Target, protein adenylyltransferase from Methanotrichaceae: MGTEMTGSNKEEEGSLDEILYILSKNKPVLAERYKVKSLGVFGSQVRGEARRDSDVDILVEFEETPDLFRFMDLEDDLVALLRRRVDLVTKRALKGNIGKRILSEVVEV

Starting nanobody, numbered sequentially: QVQLVESGGALVQPGGSLRLSCAASGFTVSTYSMRWYRQAPGKEREWVAGMYLYVGATSYEDSVKGRFTISRDDARNTVYLQMNSLKPEDTAVYYCNVYDGRQYWGQGTQVTVSS

Here is the predicted structure of the unmutated complex.
Amino acid sequence: MGTEMTGSNKEEEGSLDEILYILSKNKPVLAERYKVKSLGVFGSQVRGEARRDSDVDILVEFEETPDLFRFMDLEDDLVALLRRRVDLVTKRALKGNIGKRILSEVVEV
Amino acid sequence: QVQLVESGGALVQPGGSLRLSCAASGFTVSTYSMRWYRQAPGKEREWVAGMYLYVGATSYEDSVKGRFTISRDDARNTVYLQMNSLKPEDTAVYYCNVYDGRQYWGQGTQVTVSS
């Protein structure tokens, strides 16, 4: 298909480069506040397959397992920082071949 | 004008190695995330590896991790894919890619792994 939305296309807000920049700058505060051990981006953003309204898939590992409210607060903070919908996944929740794929593709900040 | 030119594809035996090059013009490779994809006959194009701007990180599709390495040479404005321990299933046309509001692709370079 030769038709593209080019020339007048707006840059996608929250491109992967911008997402990684924002996360890397804020990681020390998030680590202190939420006991985050590692934080990374995976999925369509990493693979270059994301669309303008795609969620940002974020993989997190904690030093101390949070309760549900703290987990939701972290997710809300990430949404606010990125101004994008966020799908926050813990490393502990990863299973099977899908988990292996995510661990291989994740870009840690 | 953005242009990507892949080269280095060849016929190699299983277990062999190749280095692919992606010469870029119209932008500076060190200021963008860069990716490699591949497409085997009759299959959809699939992501293989990426090199990401702000964290200096690389990532790989699971089946190539440990065998393939993405790198770049800023002086030559070129991205590389070093492919070791090649297998018949790595046979594909390999493309490099950059995104800046739209996708930019090269024409690809054919890699064939066969005895």
């Amino acid at each position: 298909m030769g038709t593209e939305m080019t020339g007048s296309n707006k840059e996608e807000e929250g491109s992967l480069d911008e997402i990684l920049y924002i996360l890397s700058k804020n990681k020390p505060v998030l680590a202190e506040r939420y006991k985050v051990k590692s934080l990374g981006v995976f999925g369509s953003q990493v693979r270059g397959e994301a669309r303008r309204d795609s969620d940002v898939d974020i993989l997190v590992e904690f030093e101390e397992t949070p309760d549900l409210f703290r987990f939701m607060d972290l997710e809300d903070d990430l949404v606010a920082l990125l101004r994008r919908r966020v799908d926050l996944v813990t490393k502990r929740a990863l299973k099977g071949n899908i988990g292996k794929r995510i661990l291989s593709e994740v870009v840690e900040v | 004008q953005v242009q990507l030119v892949e080269s280095g594809g060849a016929l190699v035996q299983p277990g062999g190695s190749l280095r692919l090059s992606c010469a870029a013009s119209g932008f500076t490779v060190s200021t963008y995330s860069m990716r490699w994809y591949r497409q085997a006959p009759g299959k959809e194009r699939e992501w293989v590896a990426g090199m990401y701007l702000y964290v200096g990180a690389t990532s790989y599709e699971d089946s190539v991790k440990g065998r393939f390495t993405i790198s770049r040479d800023d002086a030559r404005n070129t991205v590389y894919l070093q492919m070791n321990s090649l297998k018949p299933e790595d046979t594909a046309v390999y493309y490099c890619n950059v995104y800046d509001g739209r996708q930019y692709w090269g024409q690809g370079t054919q890699v064939t792994v066969s005895s």

All structures and outcomes described here are computed, and none has been measured.

## Mutant 1

T31L/Y54W/R102A enlarges binder Y54, which rests against target D17 and Y21, and replaces two residues without lasting contacts. The predicted grip on the target loosens sharply. No reliable pose emerges, so the cause is unclear, though tryptophan may be too bulky here.

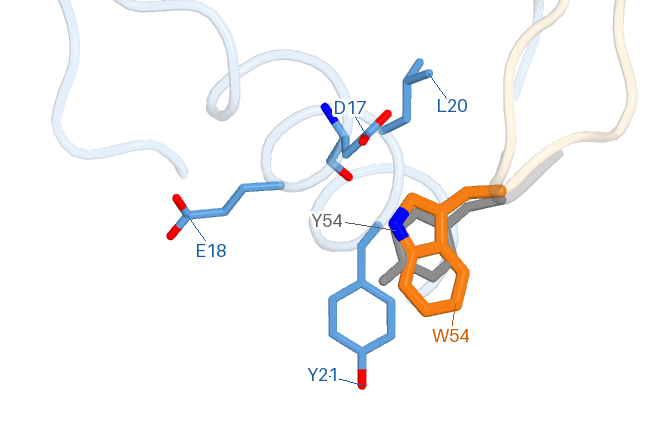
Y54W beside target D17, L20 and Y21, with the old side chain gray, the new one orange and target residues blue. Here and below, any dashes link polar atoms that lie close in one sampled model; the text counts only contacts that most of the models share.

## Mutant 2

S33Y/Y54H/Y99R replaces a hydrogen bond to target D17, a ring against D17 and Y21, and a ring against E12, respectively. Predicted affinity falls steeply. The binder cannot be placed with confidence, perhaps because all three binding loops are disturbed together.

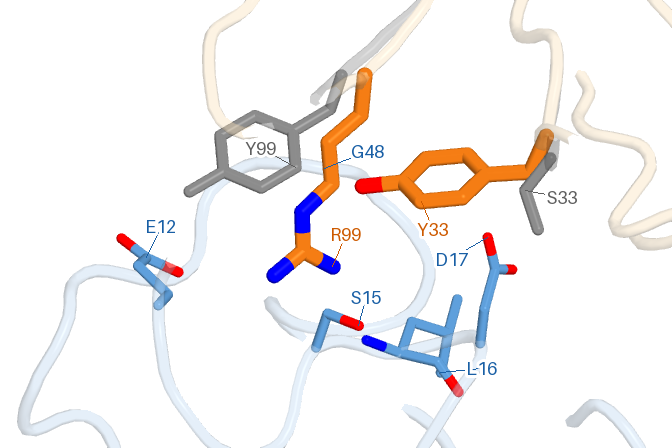
Y99R and S33Y overlaid on the earlier pose, near target E12 and D17.

## Mutant 3

Y32T/A57P/S59Y changes two residues that graze target D17 and V107, plus binder S59, which hydrogen-bonds to the backbone of target E105. Computed binding is much weaker, with no dependable pose. Tyrosine may crowd the serine's site, or proline may distort CDR2.

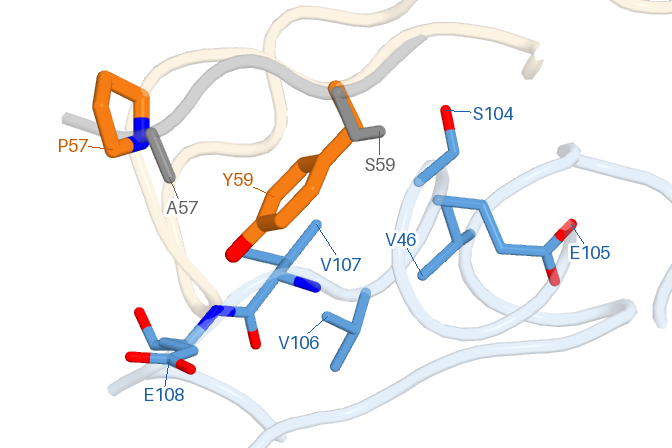
S59Y and A57P overlaid on the earlier pose, near target E105 and V107.

## Mutant 4

S33N/Y52L/S59N alters the serines bonded to target D17 and E105. It also replaces binder Y52, which nestles among target L16, L20, V46 and V107 and hydrogen-bonds to the V46 backbone. Compared with the starting design, predicted binding is far looser. No convincing complex forms, possibly because leucine supplies neither tyrosine's reach nor its hydroxyl.

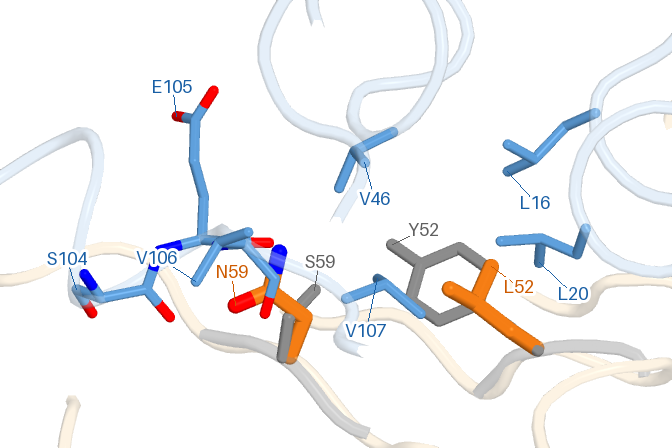
Y52L and S59N overlaid on the earlier pose, near target L16, V46 and E105.

## Mutant 5

R35V/S59T/G101A replaces binder R35, which hydrogen-bonds to the target backbone at Q45 and V46 and lies along R47 and G48. The serine bonded to target E105 and a free glycine also change. We'd expect weaker binding than the starting design's.

Binder V35 and A101 make no lasting contact, while T59 keeps the hydrogen bond and adds target V107. The pose shifts, bringing binder Y99 to target L16 and Q45. Losing the arginine's bonds probably outweighs these gains.

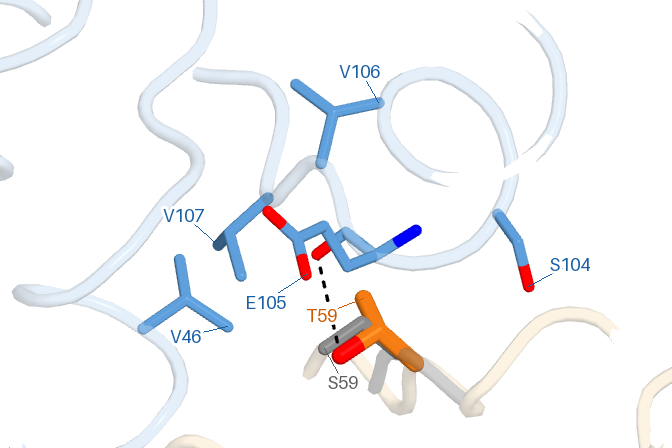
S59T beside target E105 and V107.

## Mutant 6

Y32V/Y54R/R102Q changes a tyrosine grazing target D17, the ring against D17 and Y21, and an unengaged arginine. The modelled grip tightens, and this becomes the working design.

Binder R54 lies against target D17 and L20, and binder Q102 hydrogen-bonds to the target backbone at T6 and G7. Binder V32 has no lasting partner. Arginine may suit this helix by offering positive charge near an aspartate and a hydrocarbon stem beside a leucine, but its contribution is not isolated.

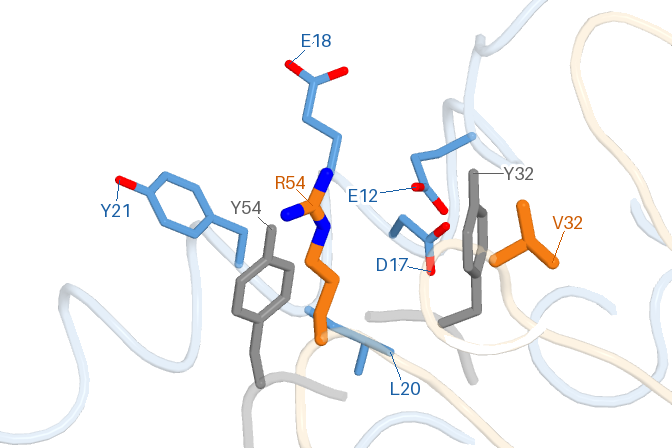
Y54R and Y32V near target D17, L20 and Y21.

## Mutant 7

T31D/L53P/G101D changes two residues currently clear of the target and a glycine that brushes target E12. Predicted affinity rises, and all three mutations join the working design.

The pose shifts, yet none of the new residues holds a contact, so contacts do not explain the gain. Proline might stiffen CDR2 in a useful shape.

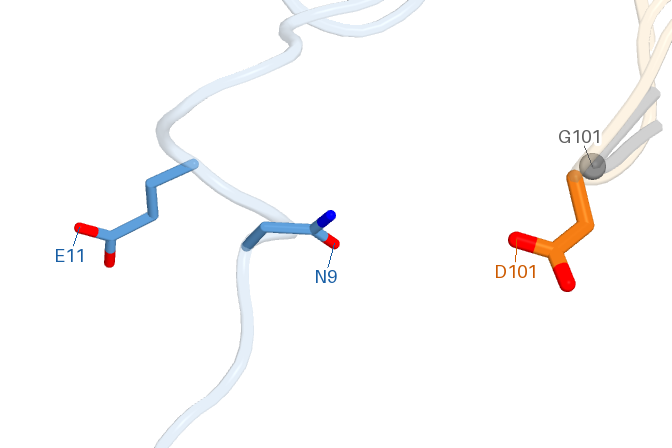
G101D near target N9 and E11.

## Mutant 8

V32A/Y52H/V55R changes a valine grazing target D17, the tyrosine bonded to V46, and a valine seated on L20 and V109. Computed binding is far weaker than the working design's, with no trustworthy pose. Histidine and arginine are probably too polar for the target's hydrophobic patch.

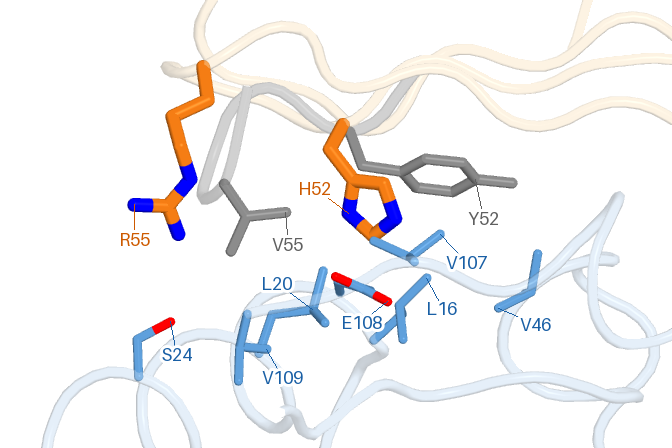
V55R and Y52H overlaid on the earlier pose, near target L20, V46 and V109.

## Mutant 9

Y52N/R54M/S59R replaces the residues bonded to target V46 and E105, along with binder R54, now against target L20 and Y21. Relative to the working design, modelled binding is much looser. Placement is uncertain, but asparagine likely leaves the tyrosine's hydrophobic site underfilled.

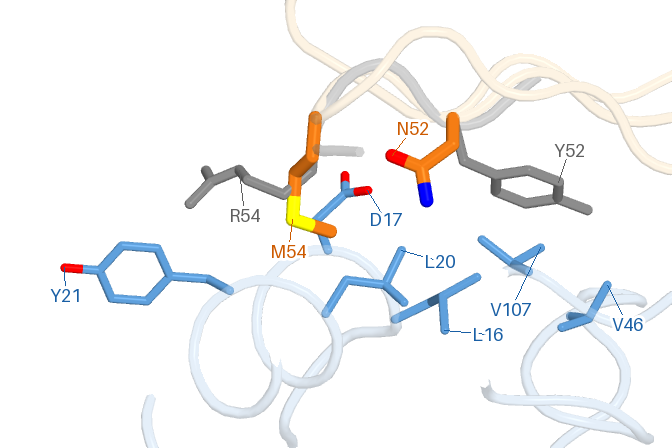
R54M and Y52N overlaid on the earlier pose, near target L20, Y21 and V46.

## Mutant 10

Y52V/A57R/S59D changes the same partners of target V46 and E105, plus an alanine skimming V107. Binding is expected to be far weaker than the working design's, and no reliable pose appears. Valine cannot donate the tyrosine's hydrogen bond, and aspartate may be repelled by target E105.

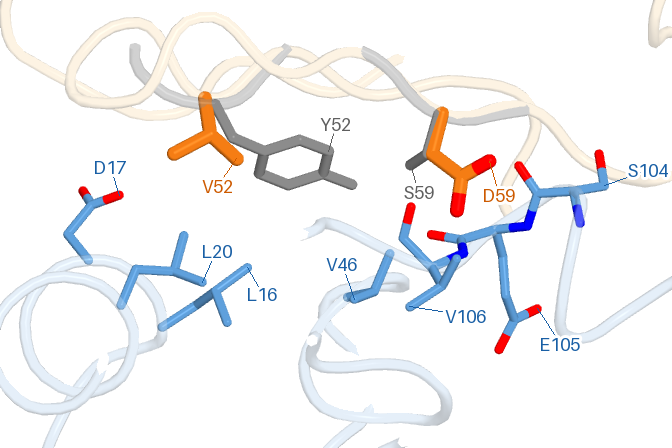
S59D and Y52V overlaid on the earlier pose, near target V46 and E105.

## Mutant 11

G56S/Y99L/D100Y changes a tyrosine that brushes target E13 and two residues without lasting contacts. The predicted grip tightens, and the working design takes all three mutations.

Binder L99 only grazes target G14, while binder S56 and Y100 stay unengaged, so contacts offer little explanation. Removing a negative charge from CDR3 might help near the target's acidic N-terminal stretch.

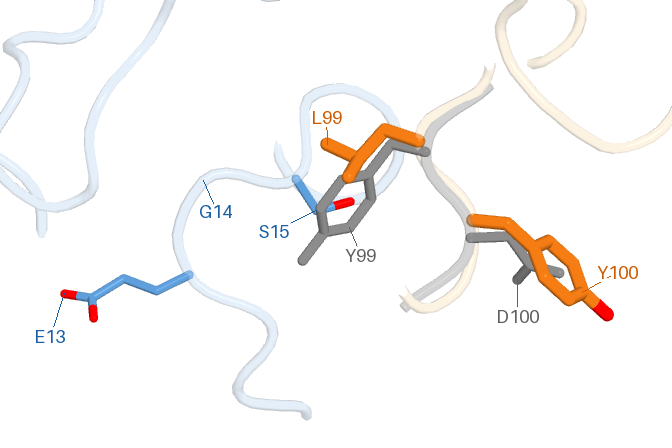
Y99L and D100Y near target E13, G14 and S15.

## Mutant 12

R35Q/R54K/L99I replaces the arginine bonded to target Q45 and V46, the arginine against L20 and Y21, and the leucine near G14. Modelled affinity falls far below the working design's.

Binder Q35 touches only target R47, binder K54 moves to target D17, and binder I99 meets target E13 and G48. Despite gains elsewhere, framework contacts with target V46 and R101 disappear. Glutamine probably lacks the reach to make arginine's backbone bonds.

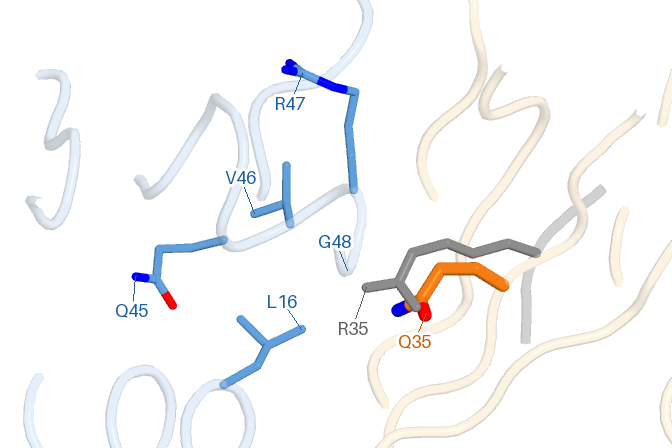
R35Q beside target Q45, V46, R47 and G48.

## Mutant 13

V55K/S59D/L99T changes the valine on target L20 and V109, the serine bonded to E105, and the leucine near G14. The computed result is much weaker binding, without a credible pose. A charge on hydrophobic surface and an acid beside a glutamate are both plausible causes.

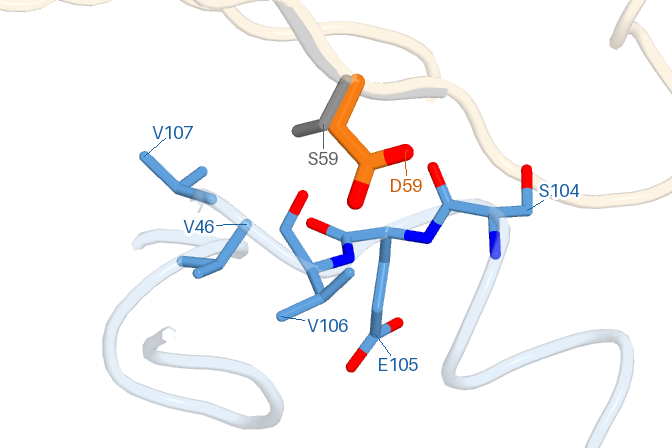
S59D overlaid on the earlier pose, near target S104, E105 and V106.

## Mutant 14

R54E/S59L/L99F alters the arginine on target L20 and Y21, the serine bonded to E105, and the leucine near G14. Against the working design, it gives far looser predicted binding and no well-defined complex. Glutamate may repel target D17, and leucine lacks serine's hydroxyl.

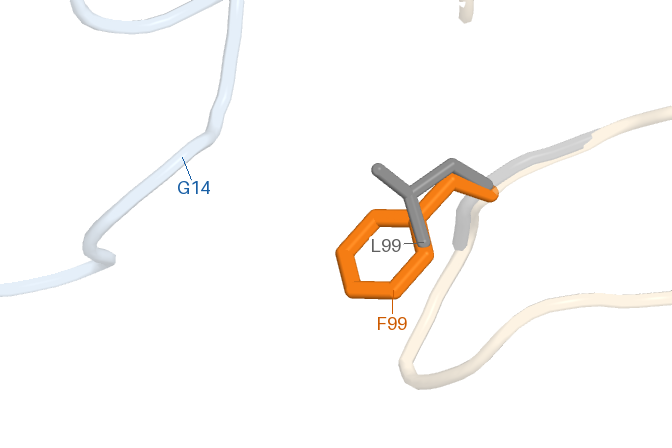
L99F overlaid on the earlier pose, near target G14.

## Mutant 15

R35G/R54W/Q103S replaces the arginine bonded to target Q45 and V46, the arginine on L20 and Y21, and a glutamine skimming G48. We'd expect binding to be much weaker than the working design's. The binder finds no dependable position, plausibly because glycine leaves nothing to reach the target backbone.

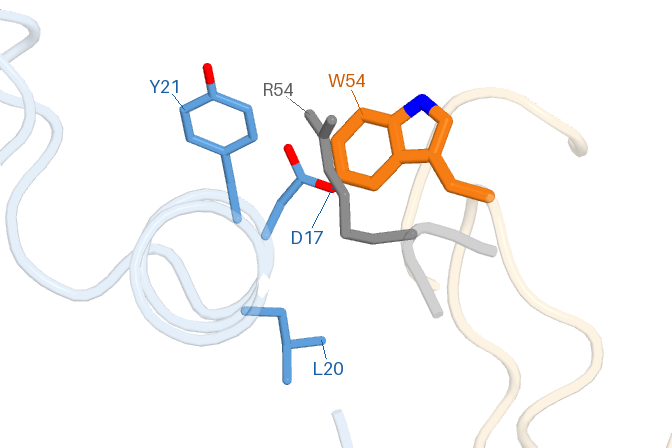
R54W overlaid on the earlier pose, near target D17, L20 and Y21.

## Mutant 16

R35Y/Y52F/V55N changes both side chains bonded to the backbone of target V46, and the valine on L20 and V109. The predicted grip loosens greatly, leaving the pose uncertain. Backbone bonding and hydrophobic packing probably suffer together.

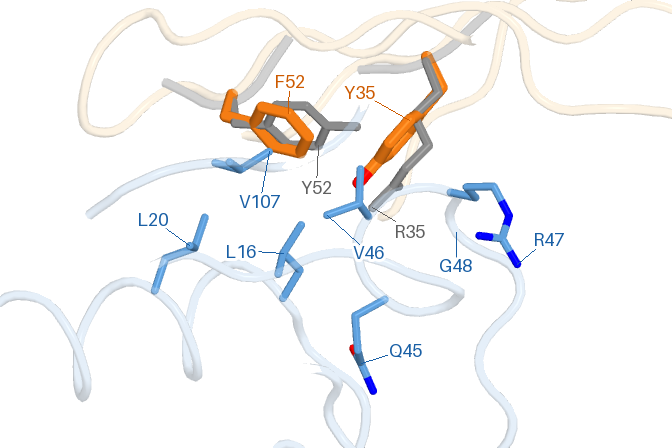
R35Y and Y52F overlaid on the earlier pose, near target Q45, V46 and V107.

## Mutant 17

Y52F/V55F/S59R replaces the residues bonded to target V46 and E105, and the valine on L20 and V109. Predicted affinity drops far below the working design's.

Binder F52 keeps the ring's packing but loses its hydrogen bond, and F55 retains only target V109. Binder R59 bonds to the target backbone at L103, S104 and V106, but binder Y60 loses its backbone pairing with target S104. Framework contacts with target V46 and R101 also go. The new bonds apparently cannot make up for these losses.

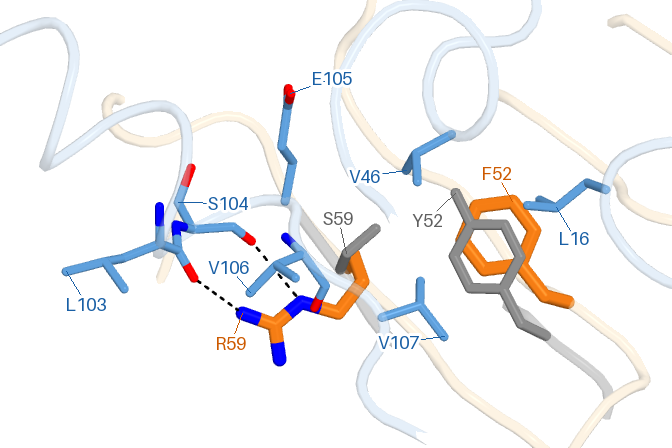
S59R and Y52F beside target V46, L103, S104 and V106.

## Mutant 18

R35G/Y52F/R54N changes both side chains bonded to target V46, and the arginine on L20 and Y21. Computed binding is far weaker, with no reliable placement. Neither glycine nor phenylalanine can form side-chain hydrogen bonds, which likely releases the target backbone.

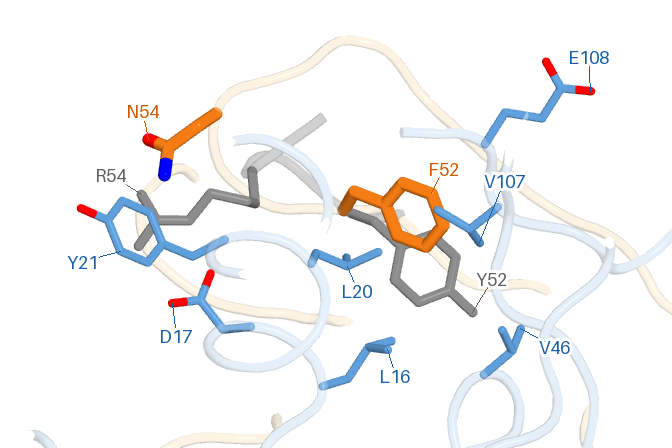
Y52F and R54N overlaid on the earlier pose, near target L20, Y21 and V46.

## What the target wants

The best design combines mutants 6, 7 and 11 and is predicted to bind far better than the start: QVQLVESGGALVQPGGSLRLSCAASGFTVSDVSMRWYRQAPGKEREWVAGMYPRVSATSYEDSVKGRFTISRDDARNTVYLQMNSLKPEDTAVYYCNVLYDQQYWGQGTQVTVSS

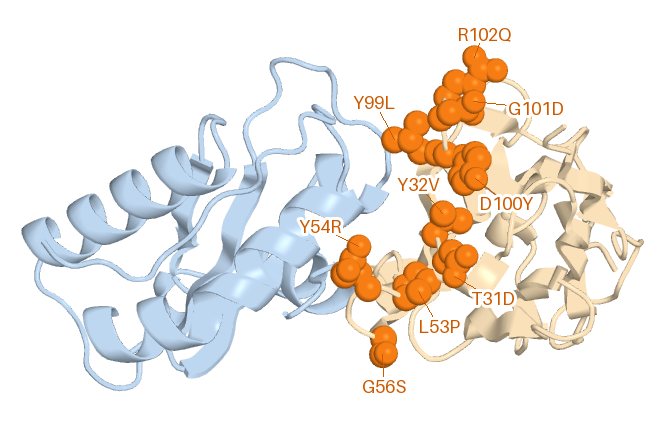
The final complex, with the target pale blue, the binder pale orange and side chains that differ from the start as orange spheres.

The predictions favor preserving hydrogen bonds to the target's backbone. Binder R35 reaches target Q45 and V46, and binder Y52 bonds to target V46 while its ring covers L16 and V107. Binder position 59 appears to suit a small hydroxyl side chain beside target E105. Every mutant that alters one of these positions fares worse, although each carries other mutations too.

The framework shares the modelled interface. Binder Y37 and Y60 bond to the target backbone at R47 and S104, respectively. Binder W47 covers target V46, R47 and E105, while binder D62 and K65 meet the target helix at K100, R101 and S104.

Beside target L20, the predictions favor a compact hydrophobic valine at binder position 55 and, more tentatively, arginine at 54. They argue against charged, polar or bulky replacements at 55 and large or acidic ones at 59. The predicted gains all come from groups of mutations in the surrounding loop positions, with the central contacts left in place.